# Mutating a nanobody against an Acinetobacter baumannii integrase

The target is a site-specific integrase from Acinetobacter baumannii.

Target sequence: MLDREILLKKWLDEYLLANKSNETIYTLKNSLNLFFEYTNLALEEIEASDIRTFIAYRAQNGVGVSPLKKNISAIRTFFHYLTKEKLI

Starting nanobody, numbered sequentially: QWQLVESGGGLVQAGGSLRLSCTASGFTLNKVALGWYRQTAGNEREWVAAINPNGNALYADSVKGRFTISRDNAKNTVYLQMNSLKPEDTAVYYCAANEKGRPYDESAWDYWGQGTPVTVSS

The predicted pose of the binder on its target:
Amino acid sequence: MLDREILLKKWLDEYLLANKSNETIYTLKNSLNLFFEYTNLALEEIEASDIRTFIAYRAQNGVGVSPLKKNISAIRTFFHYLTKEKLI
Amino acid sequence: QWQLVESGGGLVQAGGSLRLSCTASGFTLNKVALGWYRQTAGNEREWVAAINPNGNALYADSVKGRFTISRDNAKNTVYLQMNSLKPEDTAVYYCAANEKGRPYDESAWDYWGQGTPVTVSS
């Protein structure tokens, strides 16, 4: 049985296989960990509105535009991967 | 039967503070998103604040920095601490709950309280 931590690792391994830097992989991992700390919704229940609300929460807590764009990109890319691979 | 009951409203001078409470019965709050709305006569209900099950809060721009939403799951209660009150904060305040744990955005609110009136005099 796969869970969100296992699926996150599976996705990040794709970046390792593509020779992406450790810094890039860490940045992606951190973005997803912040999202997973924000919500306990199951991966298959998460909707685009949940991502928008998470970003609004971070903006209200003083996070600037550039880090927010990185968070959005990482989260959307992760869910696109899950959908493409039929893991959700 | 599931119920939400607000309390703590009243009359307060501008610049003052009030703390609203909303207590649930018939269900537990620990997996539920909670929100506060307000309504003035002749207007639609206006979203004020929301808090998800993990304790993450969002606020309308008009109240950010002045109001704080919090939850006490052991008491099955959500609070709205209202500081630096202004006459435009005068309204009936309603609490609401969403069973799926989503805050106010695009989710339907499943349950509503009957409201508690707040009057802020100048």

All structures and binding effects here come from computation, and none has been measured in a lab.

## CDR2 and the target's Y38, Y57 and Q60

Round 1 makes three binder mutations: N to E at position 52, A to I at position 57 and L to I at position 58. N52 hydrogen bonds to the backbone of target Y38, A57 grazes target Y57 and Q60, and L58 rests against target A56, Y57 and Q60. The variant ranks lower than the start and is dropped. It has no reliable pose. Glutamate may fail to replace asparagine as a hydrogen bond donor, but any of the three could be responsible.

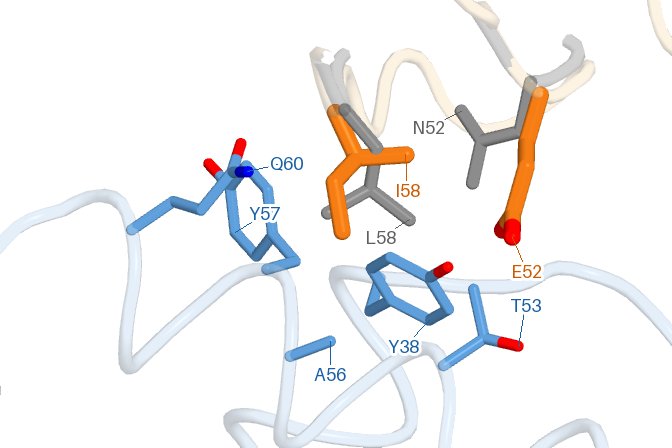
L to I at position 58 and N to E at position 52, overlaid on the earlier pose, with old side chains gray, new ones orange and target Y38, T53, A56, Y57 and Q60 blue. The close-ups each come from a single predicted structure, whose polar contacts are dashed; some don't hold up in repeat predictions, and the text doesn't count them.

Round 2 tries N to S at position 54 and Y to F at position 59. N54 lies against target Y38, while Y59 hydrogen bonds through its backbone to target Q60. The pair is expected to reduce affinity, and its placement is uncertain. Phenylalanine keeps the backbone atoms, so the shorter serine is a plausible, unproven cause.

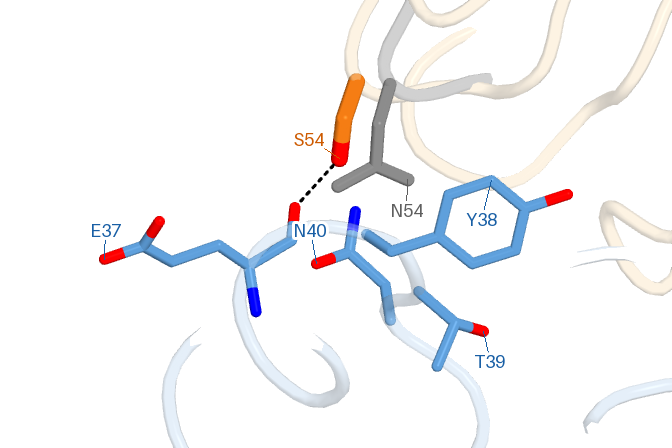
N to S at position 54, beside target E37, Y38, T39 and N40.

Round 3 changes only L to S at position 58, the leucine touching target A56, Y57 and Q60. This design is predicted to bind more weakly than the start. No dependable pose emerges, but a small polar serine probably cannot cover that partly nonpolar helix surface.

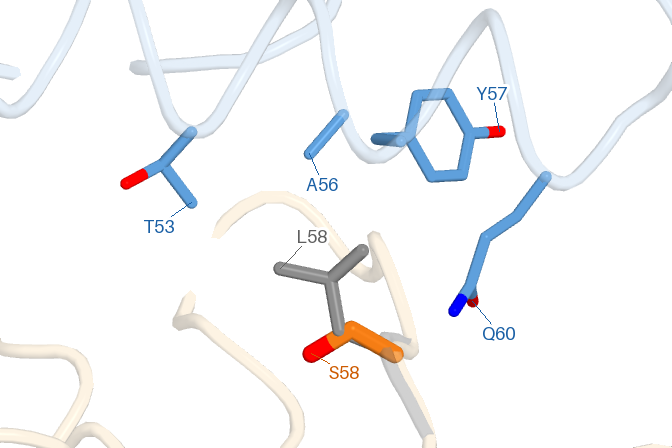
L to S at position 58, overlaid on the earlier pose near target T53, A56, Y57 and Q60.

Round 4 combines N to P at position 56 with D to S at position 105. N56 touches target Y38 and Y57 and hydrogen bonds to the latter, while D105 in CDR3 has no stable contact. The combination ranks lower, so the start remains the best design so far. The pose is unresolved, though proline would remove that hydrogen bond and could distort the loop.

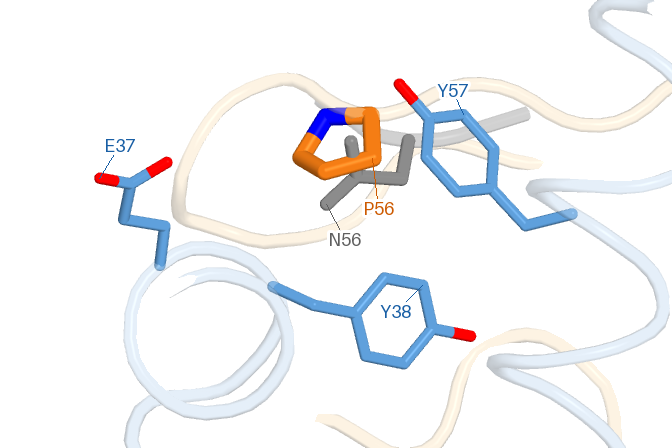
N to P at position 56, with target E37, Y38 and Y57.

Round 5 replaces the same asparagine beside the two target tyrosines, with N to Y at position 56. The mutation is expected to enhance affinity greatly and is carried forward. Y56 gives up the hydrogen bond to target Y57 but packs against E37 as well as Y38 and Y57. Binder N54 also gains a hydrogen bond to the backbone of target Y38. A broad ring likely fills this aromatic patch better than a small amide does.

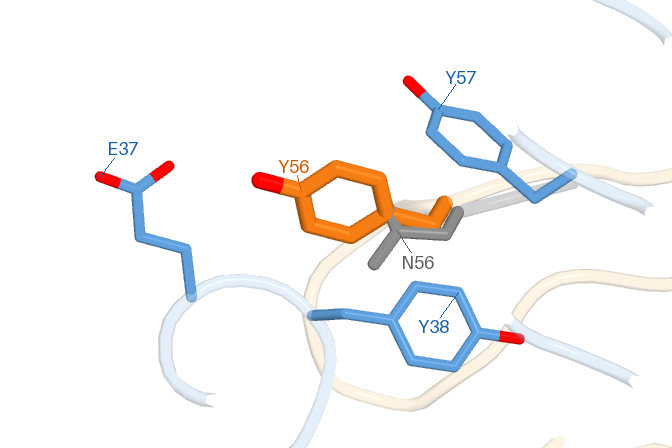
N to Y at position 56, with target E37, Y38 and Y57.

## CDR2 and CDR3 along the target helices

Round 6 introduces Y to V at position 56 and K to W at position 100. Y56 covers target E37, Y38 and Y57, whereas K100 only brushes target L41. The result ranks far lower than the round 5 design and cannot be placed with confidence. Valine probably lacks the ring's reach, although the bulky tryptophan may contribute.

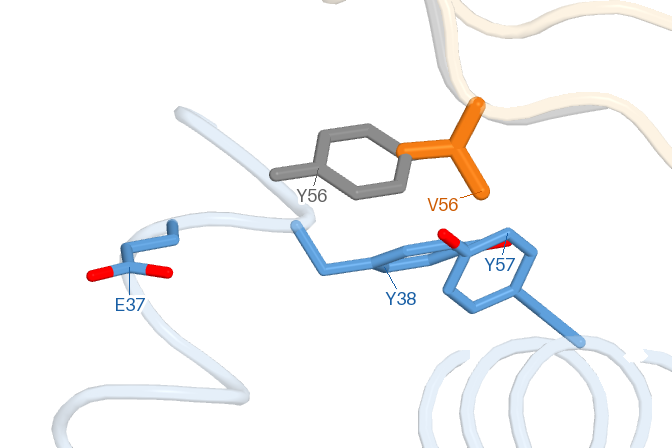
Y to V at position 56, overlaid on the earlier pose near target E37, Y38 and Y57.

Round 7 makes Y to G at position 104, removing a ring that sits on target S49 and T53. Predicted affinity is essentially unchanged, and the tyrosine stays. Glycine makes no lasting contact, and binder N54 loses its packing on target Y38. Those contacts apparently add little in this design, a reminder that touching the target need not mean contributing much.

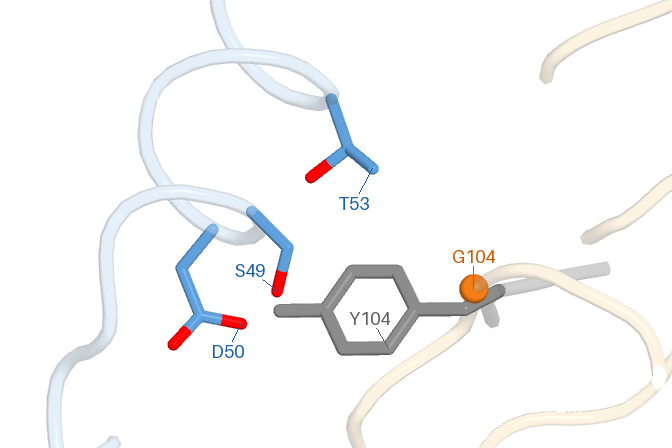
Y to G at position 104, with target S49, D50 and T53.

Round 8 pairs Y to V at position 56 with Y to N at position 59. The first tyrosine lies on target E37, Y38 and Y57, and the second makes the backbone hydrogen bond to target Q60. The variant is predicted to bind much more weakly and is discarded. It has no trustworthy pose. Valine is shared with round 6, which points toward loss of the ring at 56, though neither round isolates it.

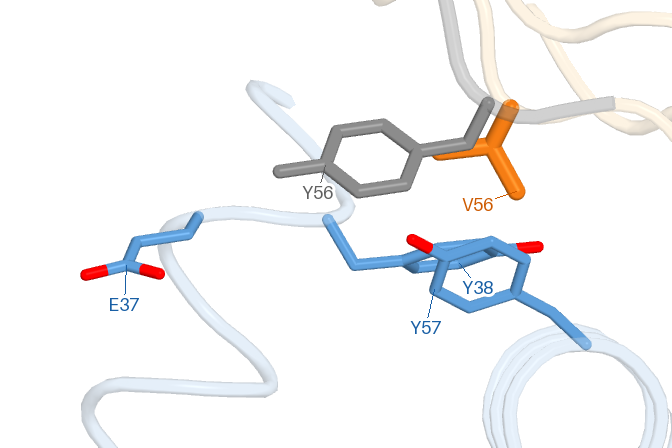
Y to V at position 56, beside target E37, Y38 and Y57.

## CDR3 and CDR1 around the contact surface

Round 9 brings E to R at position 99 and D to P at position 105, two CDR3 sites without steady target contacts. This design ranks higher and becomes the best design so far. Neither new residue engages the target, so contacts do not explain the gain. Removing two negative charges and adding a positive one may suit this acidic site, or proline may stiffen the loop.

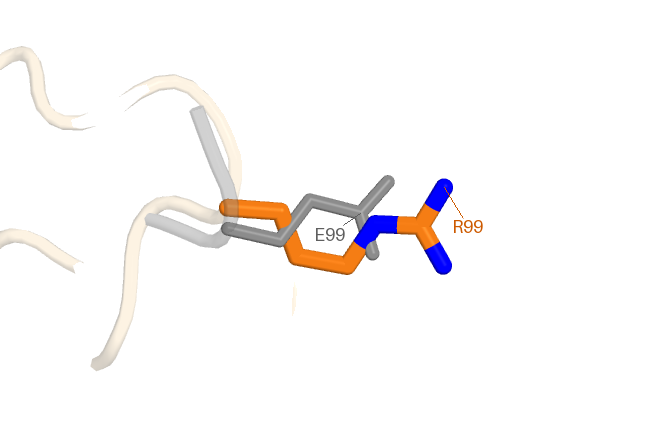
E to R at position 99, with no target residue close enough to draw.

Round 10 tests N to S at position 30, a CDR1 residue with no persistent contact. The ranking holds about level, and the mutation is not kept. Serine makes no steady contact either, which probably explains the indifference.

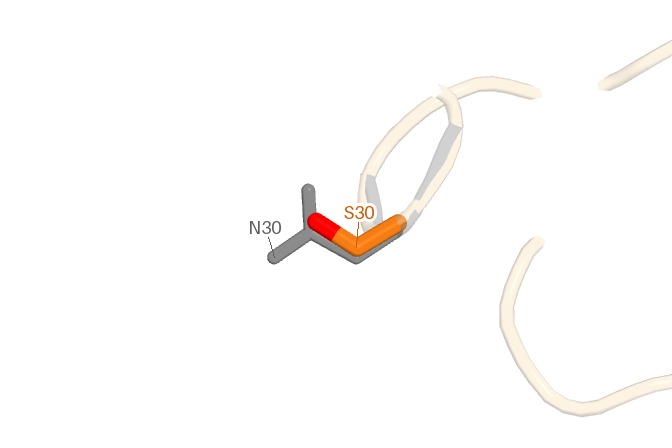
N to S at position 30, with no target residue within drawing range.

## CDR3 and the target's E45, E47 and D50

Round 11 makes Y to R at position 59 and R to Y at position 102. Y59 has its backbone bond to target Q60. R102 forms salt bridges with target E47 and D50, leans on D50 and hydrogen bonds to the backbone of E45. Together the mutations are expected to reduce affinity sharply. With no reliable pose, the lost salt bridges are only a suspected cause.

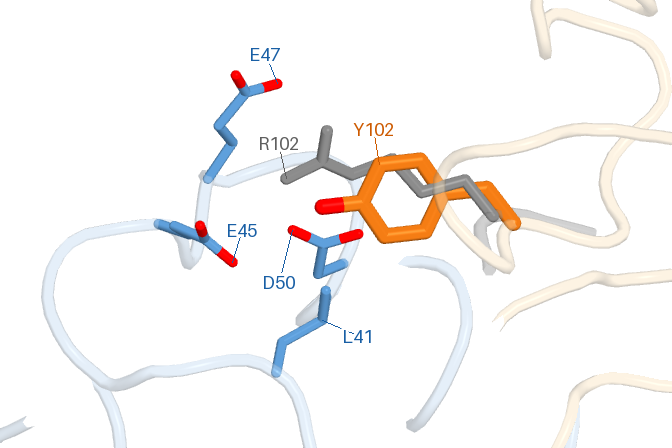
R to Y at position 102, overlaid on the earlier pose near target L41, E45, E47 and D50.

Round 12 applies R to Y at position 102 alone, replacing the same partner of target E45, E47 and D50. It ranks far below the round 9 design, which is retained. The pose is again uncertain, but this mutation is enough for a large predicted loss. A neutral ring presumably cannot replace arginine's positive charge and hydrogen bond donors among carboxylates.

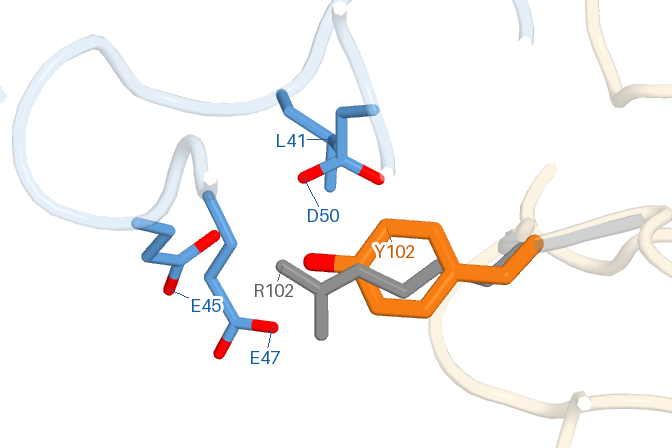
The single mutation R to Y at position 102, laid onto the earlier pose with target L41, E45, E47 and D50.

## The three loops across the site

Round 13 combines K to T at position 31, A to L at position 57 and S to A at position 107. K31 and S107 have no stable contacts, and binder A57 just skims target Y57 and Q60. The design is predicted to bind more tightly, and all three mutations are kept.

The new residues touch the target no more than the old ones did. Elsewhere, binder K100 gains a salt bridge with target E45, and binder L58 trades packing on target Q60 for T53. A subtle repositioning of the loops may be responsible, but no single mutation can be credited.

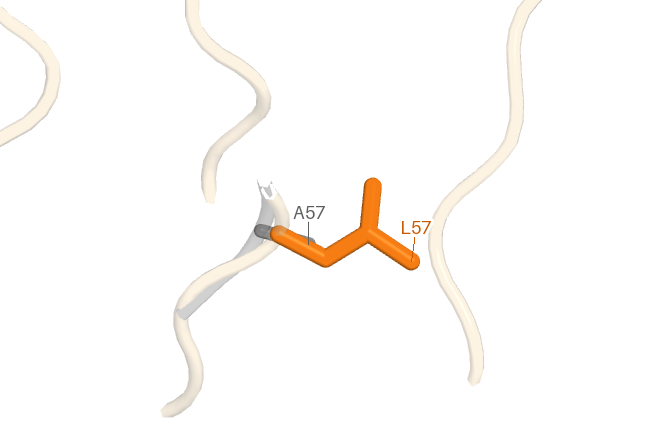
A to L at position 57, with no target residue near enough to show.

Round 14 tries A to G at position 33, Y to N at position 56 and Y to G at position 104. A33 has no steady contact, and Y56 covers target E37, Y38 and Y57. Y104 now lies on target S49, D50 and T53 and hydrogen bonds to D50. The variant ranks far lower than the best design so far.

N56 recovers its hydrogen bond to target Y57 and touches both tyrosines, but misses E37. G104 scarcely reaches target T53, and G33 stays uninvolved. Binder N54 loses its bond to the target Y38 backbone and L58 leaves target T53, while binder E106 picks up target S49. Rounds 5 and 7 suggest that position 56 is the main cause, although Y104 may matter more by now.

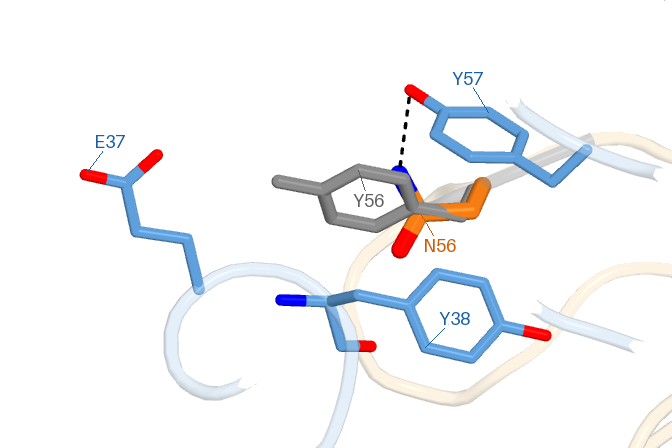
Y to N at position 56, with target E37, Y38 and Y57.

Round 15 introduces Y to K at position 56, K to R at position 100 and R to E at position 102. Y56 sits on target E37, Y38 and Y57, K100 pairs with target E45, and R102 engages target L41, E45, E47 and D50. Much weaker binding is predicted, and the set is rejected. No convincing pose is found. Glutamate would likely repel the acidic patch, and the ring at 56 is gone too, but the effects cannot be separated.

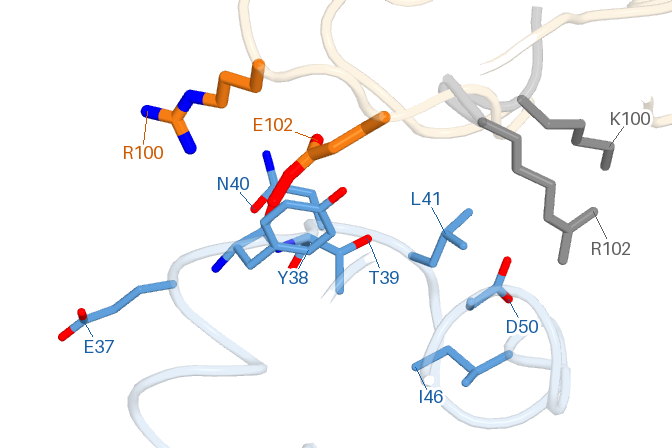
R to E at position 102 and K to R at position 100, with target E37, Y38, T39, N40, L41, I46 and D50.

Round 16 applies N to S at position 30 to the round 13 design, where N30 still lacks a stable contact. Expected affinity stays about the same, so asparagine is retained. Serine again finds no steady partner, consistent with a position outside the interface.

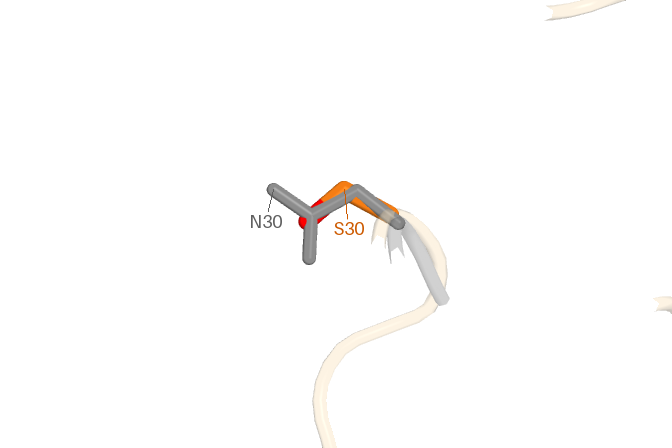
N to S at position 30, with no target residue close enough to appear.

## What the target wants from a binder

The best design overall comes from round 13. It carries N to Y at position 56, E to R at position 99, D to P at position 105, K to T at position 31, A to L at position 57 and S to A at position 107. It ranks far higher than the start, and its interface is modelled with confidence.

Final nanobody: QWQLVESGGGLVQAGGSLRLSCTASGFTLNTVALGWYRQTAGNEREWVAAINPNGYLLYADSVKGRFTISRDNAKNTVYLQMNSLKPEDTAVYYCAANRKGRPYPEAAWDYWGQGTPVTVSS

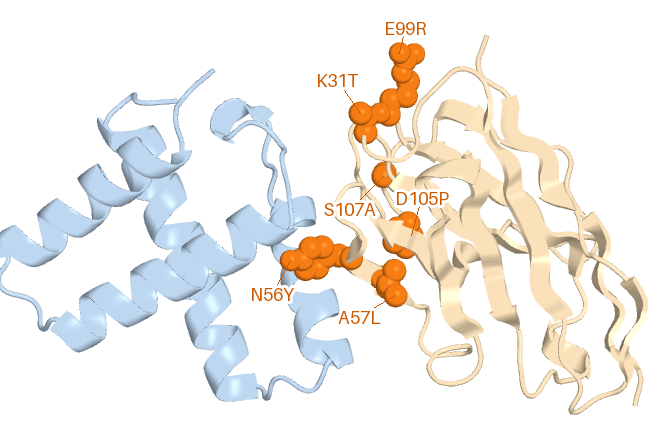
The final complex, with the target pale blue, the binder pale orange and side chains that differ from the start as orange spheres.

The predictions favor two anchors on the binder: tyrosine at 56, against target E37, Y38 and Y57, and arginine at 102, paired with target E47 and D50. They also favor leucine over a small polar residue at 58, against target T53 and Y57. Each preference is backed by a single mutation.

The supporting contacts are less directly tested. Binder N52 and N54 hydrogen bond to the target stretch from E37 to N40, the Y59 backbone and framework K64 meet target Q60, and K100 pairs with target E45. Binder Y104 covers target S49, D50 and T53, though it appears dispensable in the one design where it alone is removed.

The predictions argue against giving up the ring at 56, shrinking 58 to serine, or neutralizing or reversing the charge at 102. They also suggest caution with the asparagines at 52 and 54. With the anchors intact, loop positions at the edge of the interface are worth exploring, since grouped mutations there improve predicted affinity without making new contacts of their own.